The starting design was a 90-residue minibinder that lay against its target, a STAS domain-containing protein from Vibrionaceae, using its first helix, its second strand and the loops on either side of that strand. All structures and binding effects described here were computed, and none was measured.

Target sequence: MGFSLGEQLDITQVMDLKDRLQAELEQSDSLLIDGSEVSRVDAPGLQLLLTARNLCNNQSIGWKWEGASGELVGAAKTLGLIEPLGLVDFAE

Starting binder sequence: SNDANVREITFTVENVTEDEAIEALLEAYIEVYKLARELYPDASKDEIEFDGDVLKGFDETRPNVQTMSAYVRGELVVRGTLTLIPKPPQ

Modelled complex:
Amino acid sequence: MGFSLGEQLDITQVMDLKDRLQAELEQSDSLLIDGSEVSRVDAPGLQLLLTARNLCNNQSIGWKWEGASGELVGAAKTLGLIEPLGLVDFAE
Amino acid sequence: SNDANVREITFTVENVTEDEAIEALLEAYIEVYKLARELYPDASKDEIEFDGDVLKGFDETRPNVQTMSAYVRGELVVRGTLTLIPKPPQ
Repeated sequence: MGFSLGEQLDITQVMDLKDRLQAELEQSDSLLIDGSEVSRVDAPGLQLLLTARNLCNNQSIGWKWEGASGELVGAAKTLGLIEPLGLVDFAE
Repeated sequence: SNDANVREITFTVENVTEDEAIEALLEAYIEVYKLARELYPDASKDEIEFDGDVLKGFDETRPNVQTMSAYVRGELVVRGTLTLIPKPPQ
């Protein structure tokens, strides 16, 4: 079962998401991310994901997307984060 | 006139690595958001919008400056500036 980003990848949820991500990364060798329900995205939300991606790379933790909504992919594309977040397969 | 009501907050975090800089940036985002909530306690979470820089790369040779803004009901209410001073080279 993947790690769900929920509907709001934004400042209103980023504290809770950070805590949930940190707990998940302490217990796993890989992270399977479900971003298919994301409908609201802002810079803090995307920064959190970029931070988590970098942490996974530094600690050899797998980073894989189960799904990504159009809103998530669009925001990532606008900010030049498609490749850094590993979203290339969803940007086609 | 409306800019005179904007709360400005600055942060400086010294002697940081890239990972520490990213953590400080997230904390600054949170502090700016909390201040906006404190100043406008009747605003719902859906009425608050947030804009800001994303730190894509950390320059270890100079201070990195990141800006962020919180809006309530479409009006800018808090502007934040974070200065991240890298750990000196060894």

Along the binder's helix, Ile22 rested on target Thr51, Leu25 on target Gln47, and Tyr29 on target Pro44 and Gln47. Target Lys18 formed a salt bridge with binder Glu23 and lay against binder Leu26. Farther along, binder Ile30 met target Met15, and binder Tyr33 covered target Ile11 and Thr12.

In the binder's strand and loops, Lys45 touched target Thr12, while Asp46 and Ile48 held target Arg40 through a salt bridge and a backbone hydrogen bond, respectively. Binder Phe50 sat against target Ile11 and Pro44. Binder Val54 met target Ala43 and Gln47, and binder Leu55 made a backbone hydrogen bond to that glutamine. Binder Lys56 lay on target Leu81 and hydrogen-bonded to the backbone of target Leu79. This design was the first baseline, the best design so far, on which each mutant was built and against which it was judged.

The first mutant, Y33E, came out behind in the prediction. The glutamate on the binder's helix still reached target Ile11 but no longer touched Thr12. A broad aromatic ring had given way to a narrower, charged side chain, probably a poorer cover for the nonpolar isoleucine.

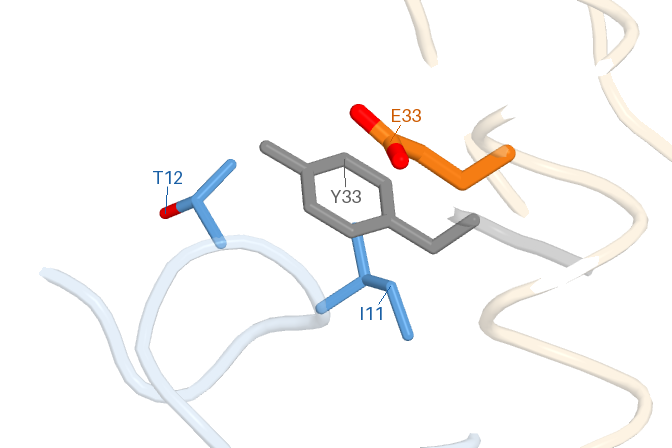
Y33E beside target Ile11 and Thr12, with the old side chain in gray, the new one in orange and target residues in blue. The close-ups each come from a single predicted structure, whose polar contacts are dashed; some don't hold up in repeat predictions, and the text doesn't count them.

With K45R, predicted binding was essentially unchanged. Arginine kept the binder loop's contact with target Thr12, added packing and a hydrogen bond with target Gln8, and made a backbone hydrogen bond to target Arg40. Polar groups must shed water to pair, which may explain why the additions brought no clear benefit. Lysine was retained.

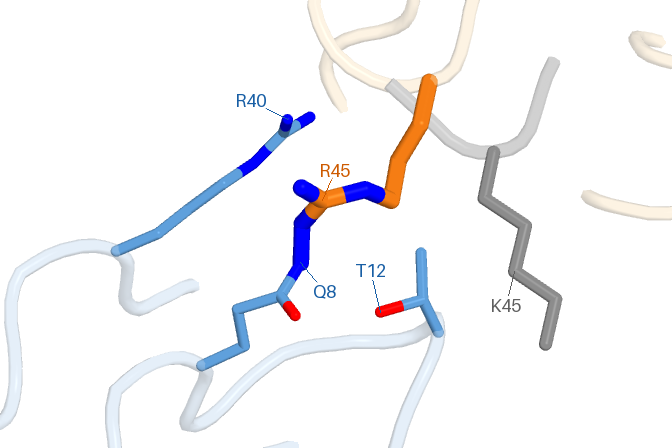
K45R with target Gln8, Thr12 and Arg40.

Y33I was strongly disfavored by the calculation. Like glutamate, isoleucine kept target Ile11 and lost Thr12. Binder Ile30 gained contact with target Ile11, but binder Leu26 came away from target Lys18 and binder Lys45 from target Thr12. Hydrophobicity alone seemed insufficient here, perhaps because a short, branched side chain could not reproduce the reach and flat face of the ring.

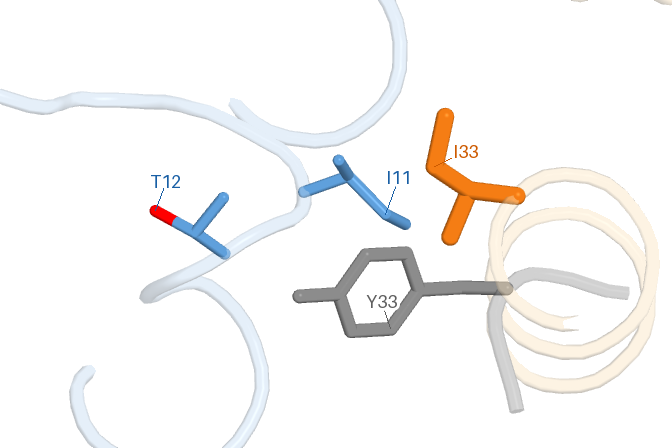
Y33I with target Ile11 and Thr12.

The modelled interface deteriorated with Y29W. In the middle of the binder's helix, tyrosine had lain against target Pro44 and Gln47, whereas tryptophan lay against Ala43 and Pro44. The larger ring system may have been harder to accommodate against the target helix, although the exchange of partners did not itself establish a cause.

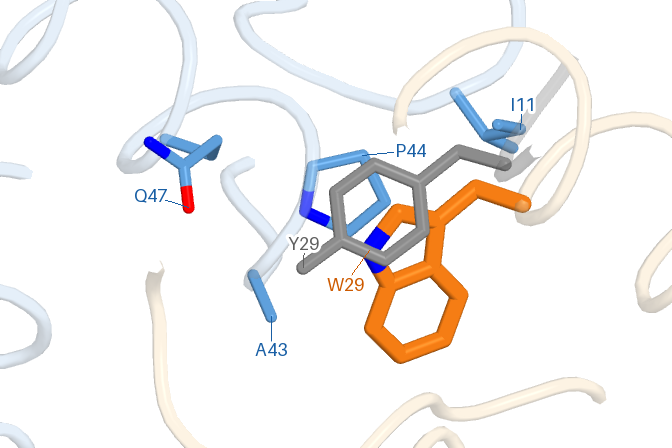
Y29W among target Ile11, Ala43, Pro44 and Gln47.

Predicted binding was weaker for Y33S. Serine also touched target Ile11 without reaching Thr12, so a hydroxyl close to the backbone did not stand in for tyrosine. Charged, branched and small polar replacements had now all given up the same contact, suggesting that the ring mattered because it spanned this patch.

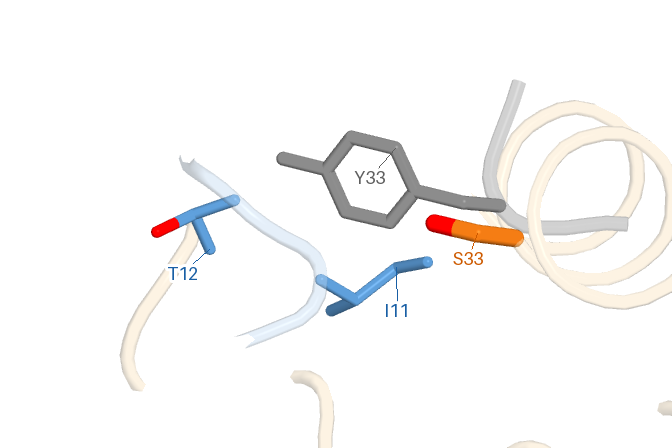
Y33S next to target Ile11 and Thr12.

F50Y, in the binder's second strand, reduced predicted binding. Phenylalanine had packed against target Ile11 and Pro44; tyrosine kept Ile11 but met target Asp42 in place of the proline. The only chemical difference was a hydroxyl, which may have been costly to hold in a largely nonpolar site without a hydrogen bond to the target.

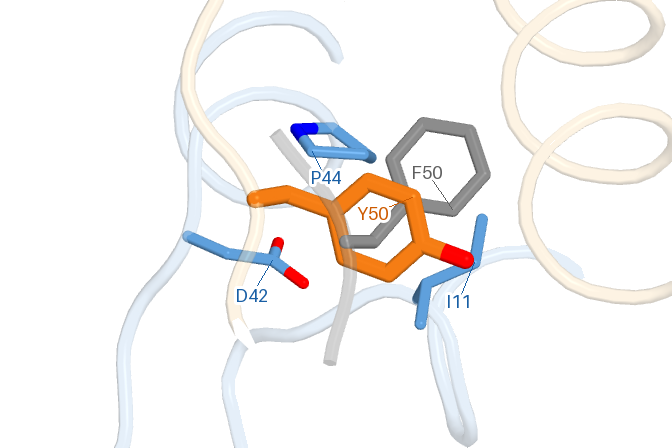
F50Y with target Ile11, Asp42 and Pro44.

K34R came out about level with the baseline in the prediction and was not kept. The lysine on the binder's helix had no consistent contact with the target, and arginine only grazed target Met15. Elsewhere, binder Tyr29 picked up target Ala43 while binder Leu26 lost target Lys18. Exchanging one positive side chain for another at the rim appeared to matter little.

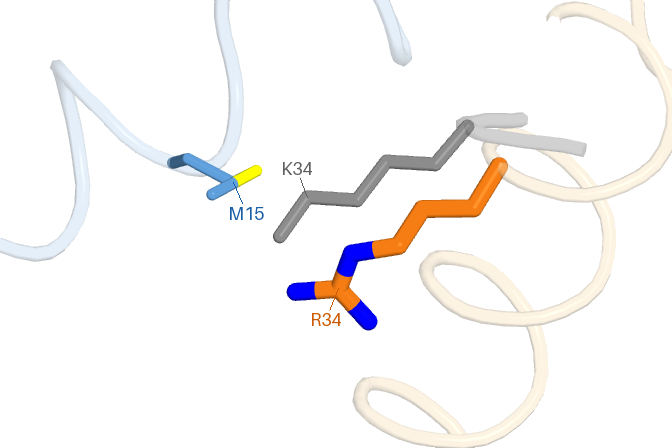
K34R near target Met15.

The double mutant F50Y with K56G was disfavored by the calculation. This time binder Tyr50 kept both target Ile11 and Pro44. Glycine lost the lysine's hydrogen bond to target Leu79 and its packing on Leu81, and only brushed target Leu50. Hydrogen bonds appeared from binder Asp19 to target Asn58 and from the backbone of binder Ile22 to target Gln47, and binder Tyr29 reached target Ala43, but these did not compensate. Since F50Y had already fallen behind alone, the effect of glycine remained uncertain.

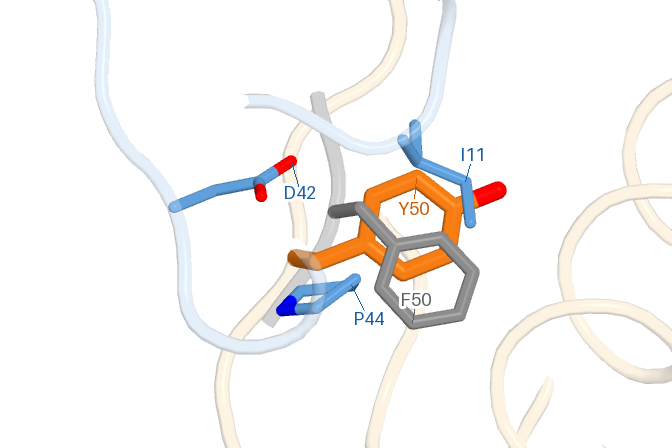
F50Y in the double mutant, with target Ile11, Asp42 and Pro44.

Predicted binding was stronger with K56D. The binder's loop gave up the hydrogen bond to target Leu79 and the contact with Leu81, and aspartate settled against target Leu50. Binder Ile30 also gained target Ile11. The lysine's hydrogen bond was evidently dispensable, and a shorter side chain may have fitted better beside these leucines. No salt bridge appeared that would point to a role for the negative charge. This mutant became the baseline.

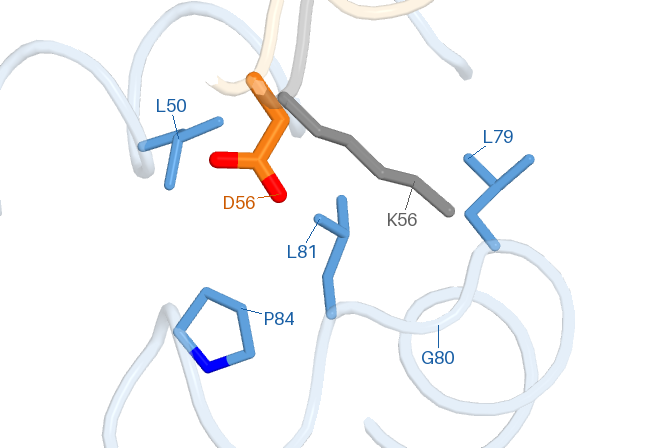
K56D among target Leu50, Leu79, Gly80, Leu81 and Pro84.

The modelled interface improved with D19S. Aspartate, near the start of the binder's helix, had made no lasting contact, whereas serine hydrogen-bonded to target Asn54 and Asn58. Binder Ile22 gained a backbone hydrogen bond to target Gln47 and packing on Leu50, and binder Glu23 met target Thr51, although binder Ile30 lost target Ile11. A small, neutral residue plausibly let this end of the helix sit more snugly. D19S was carried forward with K56D.

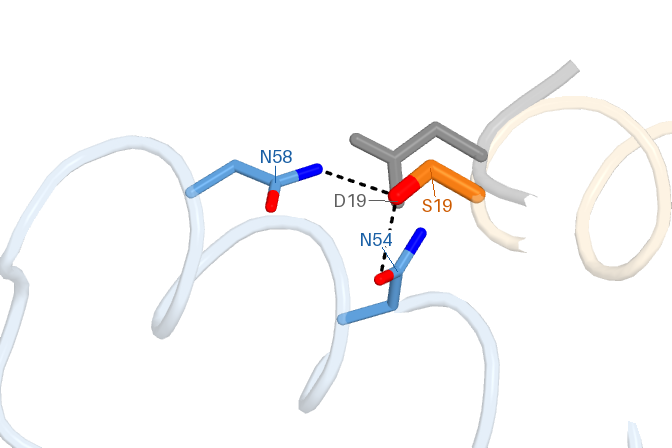
D19S with target Asn54 and Asn58, the old binder superimposed on the new pose.

E49D came out behind this baseline in the prediction. Glutamate on the binder's strand had only skimmed target Arg40, and aspartate formed a salt bridge with it. However, binder Ser19 lost its hydrogen bond to target Asn58, and binder Ile30 lost contact with target Val14. Pairing through a shorter side chain may have shifted the binder at the expense of its fit elsewhere.

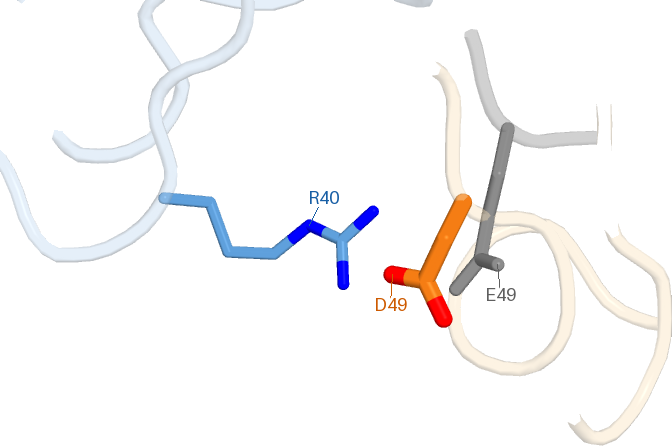
E49D beside target Arg40.

D3L made no appreciable difference to predicted binding. Neither aspartate nor leucine, in the loop at the binder's amino terminus, engaged the target consistently, so the added hydrophobic surface had no partner there. The baseline stayed as it was.

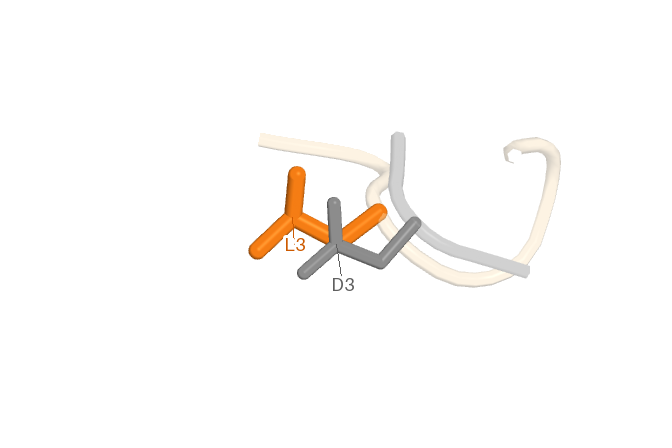
D3L, with no target residue close enough to be drawn.

Predicted binding was much weaker for L55W. Leucine had tied the binder's loop to target Gln47 through a backbone hydrogen bond; tryptophan lost that bond and made only glancing contact with target Gln47 and Leu81. The binder's helix was affected too, as Ser19, Glu23 and Ile30 lost their links to target Asn58, Thr51 and Val14, respectively. The bulky ring probably disturbed the loop and, with it, the seating of the binder.

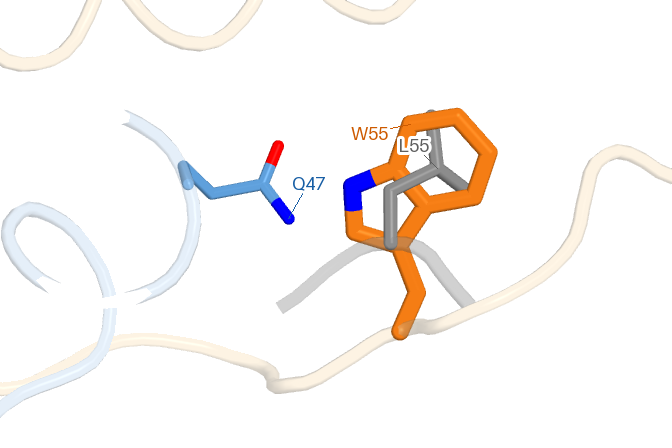
L55W with target Gln47, the old binder superimposed on the new pose.

Together, Y29L and D53F made the modelled interface deteriorate sharply. Binder Tyr29 lay on target Pro44 in this baseline, and leucine touched both Pro44 and Gln47. In the binder's loop, Asp53 had grazed target Ala43 and Gln47, and phenylalanine grazed only the latter. Binder Ile22 lost its hydrogen bond to target Gln47 and its packing on Leu50, and binder Tyr33 left target Met15. The main losses thus lay away from the replaced residues, and neither replacement could be singled out.

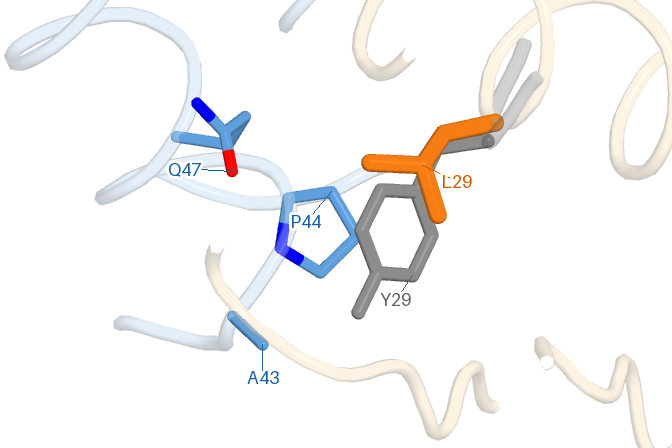
Y29L with target Ala43, Pro44 and Gln47.

The pair I9V and D56P was favored by the calculation. Position 9, in the binder's first strand, stayed clear of the target with either residue. Binder Asp56 rested on target Leu81 in the current baseline, while proline reached target Leu50, Leu81 and Pro84. Its compact, nonpolar ring suited that patch and may also have stiffened the loop. The contacts made proline the likelier contributor, but neither replacement was tried alone. Both joined Ser19 in the new baseline.

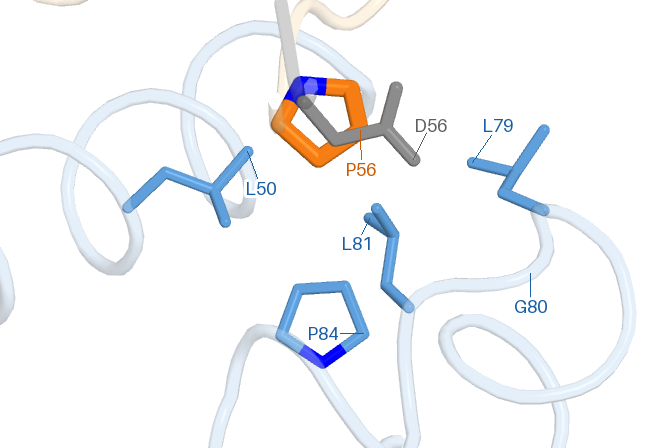
D56P among target Leu50, Leu79, Gly80, Leu81 and Pro84.

I22L combined with V54W came out far behind in the prediction. Binder Ile22 had packed against target Leu50, Thr51 and Asn54 and made a backbone hydrogen bond to Gln47; leucine kept only Thr51. Binder Val54 had met target Ala43, Leu79 and Leu81, and tryptophan exchanged Ala43 for Gln47 and Leu50. Binder Glu23, Tyr33 and Pro56 lost target Thr51, Met15 and Leu81, respectively. Tryptophan may have intruded where the helix had been seated, though the two effects could not be separated.

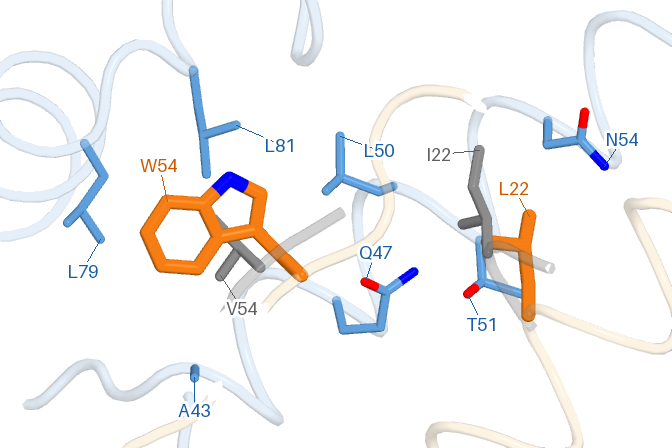
V54W and I22L with target Ala43, Gln47, Leu50, Thr51, Asn54, Leu79 and Leu81.

L55T greatly reduced predicted binding. The backbone hydrogen bond to target Gln47 survived, but the neighbouring contacts changed. Binder Val54 moved from target Leu79 to Leu46 and Gln47, binder Pro56 lost target Leu50, and binder Glu23 lost target Thr51. Taken with L55W, this suggested that the leucine side chain helped to position the loop, a job that neither a larger aromatic nor a smaller polar residue reproduced.

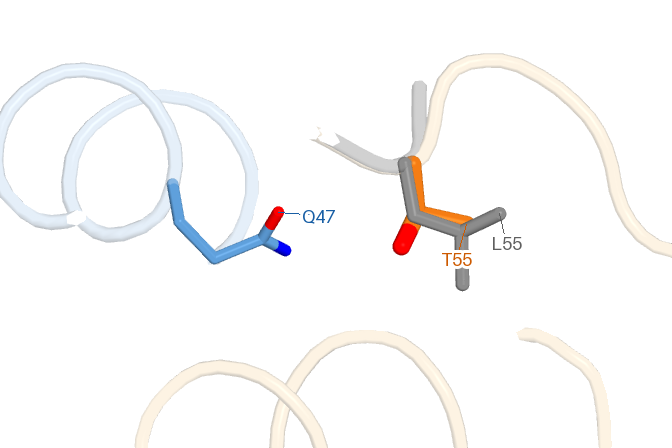
L55T beside target Gln47.

The calculation showed no real preference between E27H and the baseline. Glutamate on the binder's helix had formed a salt bridge with target Lys18, which histidine scarcely reached. That ion pair apparently contributed little, as is common when water competes for both charges. Glutamate was retained.

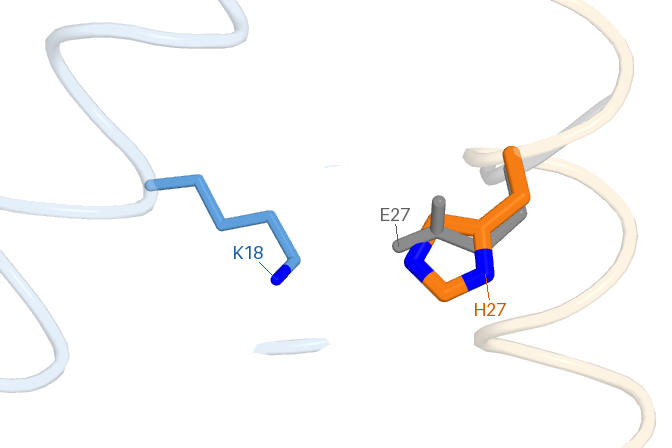
E27H near target Lys18.

With S19E, predicted binding was much weaker. Binder Ser19 made only light contact with target Asn54 and Asn58 in this baseline, and glutamate brushed Asn54 alone. Binder Ile48 gained a backbone hydrogen bond to target Arg40, but binder Asp46 lost its salt bridge to that arginine, and binder Glu23 and Pro56 came off target Thr51 and Leu50, respectively. Both acidic residues had now trailed serine here, so its advantage may have lain more in small size and neutrality than in particular hydrogen bonds.

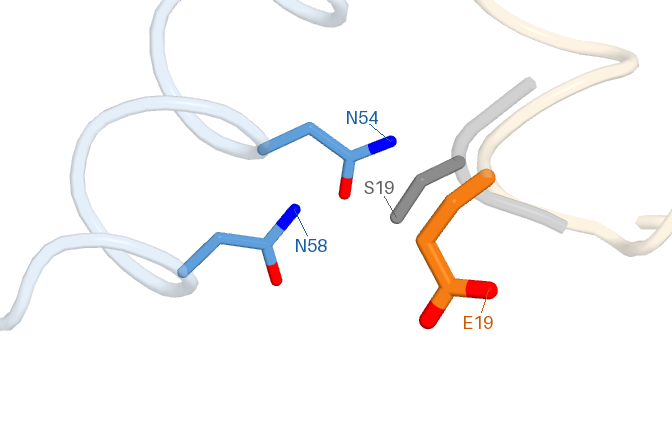
S19E with target Asn54 and Asn58.

The best design overall carried I9V, D19S and K56P, the last reached by way of aspartate. It came out far ahead of the starting design in the prediction, and its interface was modelled with confidence.

Final binder sequence: SNDANVREVTFTVENVTESEAIEALLEAYIEVYKLARELYPDASKDEIEFDGDVLPGFDETRPNVQTMSAYVRGELVVRGTLTLIPKPPQ

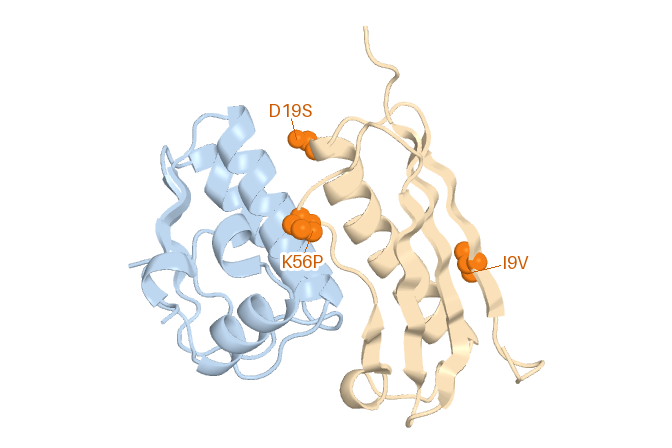
The final complex, with the target in pale blue, the binder in pale orange and side chains that differ from the start as orange spheres.

Against this target, the predictions favored a largely nonpolar face with closely fitted shapes. Binder Tyr29, Tyr33 and Phe50 supplied aromatic rings over target Ile11, Met15, Ala43 and Pro44, flanked by binder Ile30 on target Val14 and Met15. The aliphatic binder residues Ile22, Leu25 and Leu26 followed the target helix from Gln47 to Asn54, and backbone hydrogen bonds from binder Ile22 and Leu55 held target Gln47. The preferred binder loop combined Val54, Leu55 and Pro56, placing compact nonpolar side chains against target Leu50, Leu79, Leu81 and Pro84. At binder position 19, facing the target's asparagines, small, neutral serine was preferred.

The calculation disfavored removing the binder's ring at 33, enlarging it at 29, adding a hydroxyl at 50, placing an acid at 19, and exchanging Leu55 for tryptophan or threonine. I22L with V54W, and Y29L with D53F, were strongly disfavored as pairs. Extra polar contacts around target Gln8 and Arg40 brought no predicted gain, and shortening binder Glu49 was a setback despite its new salt bridge. The predictions instead favored keeping the binder's helix and loop seated on the target together.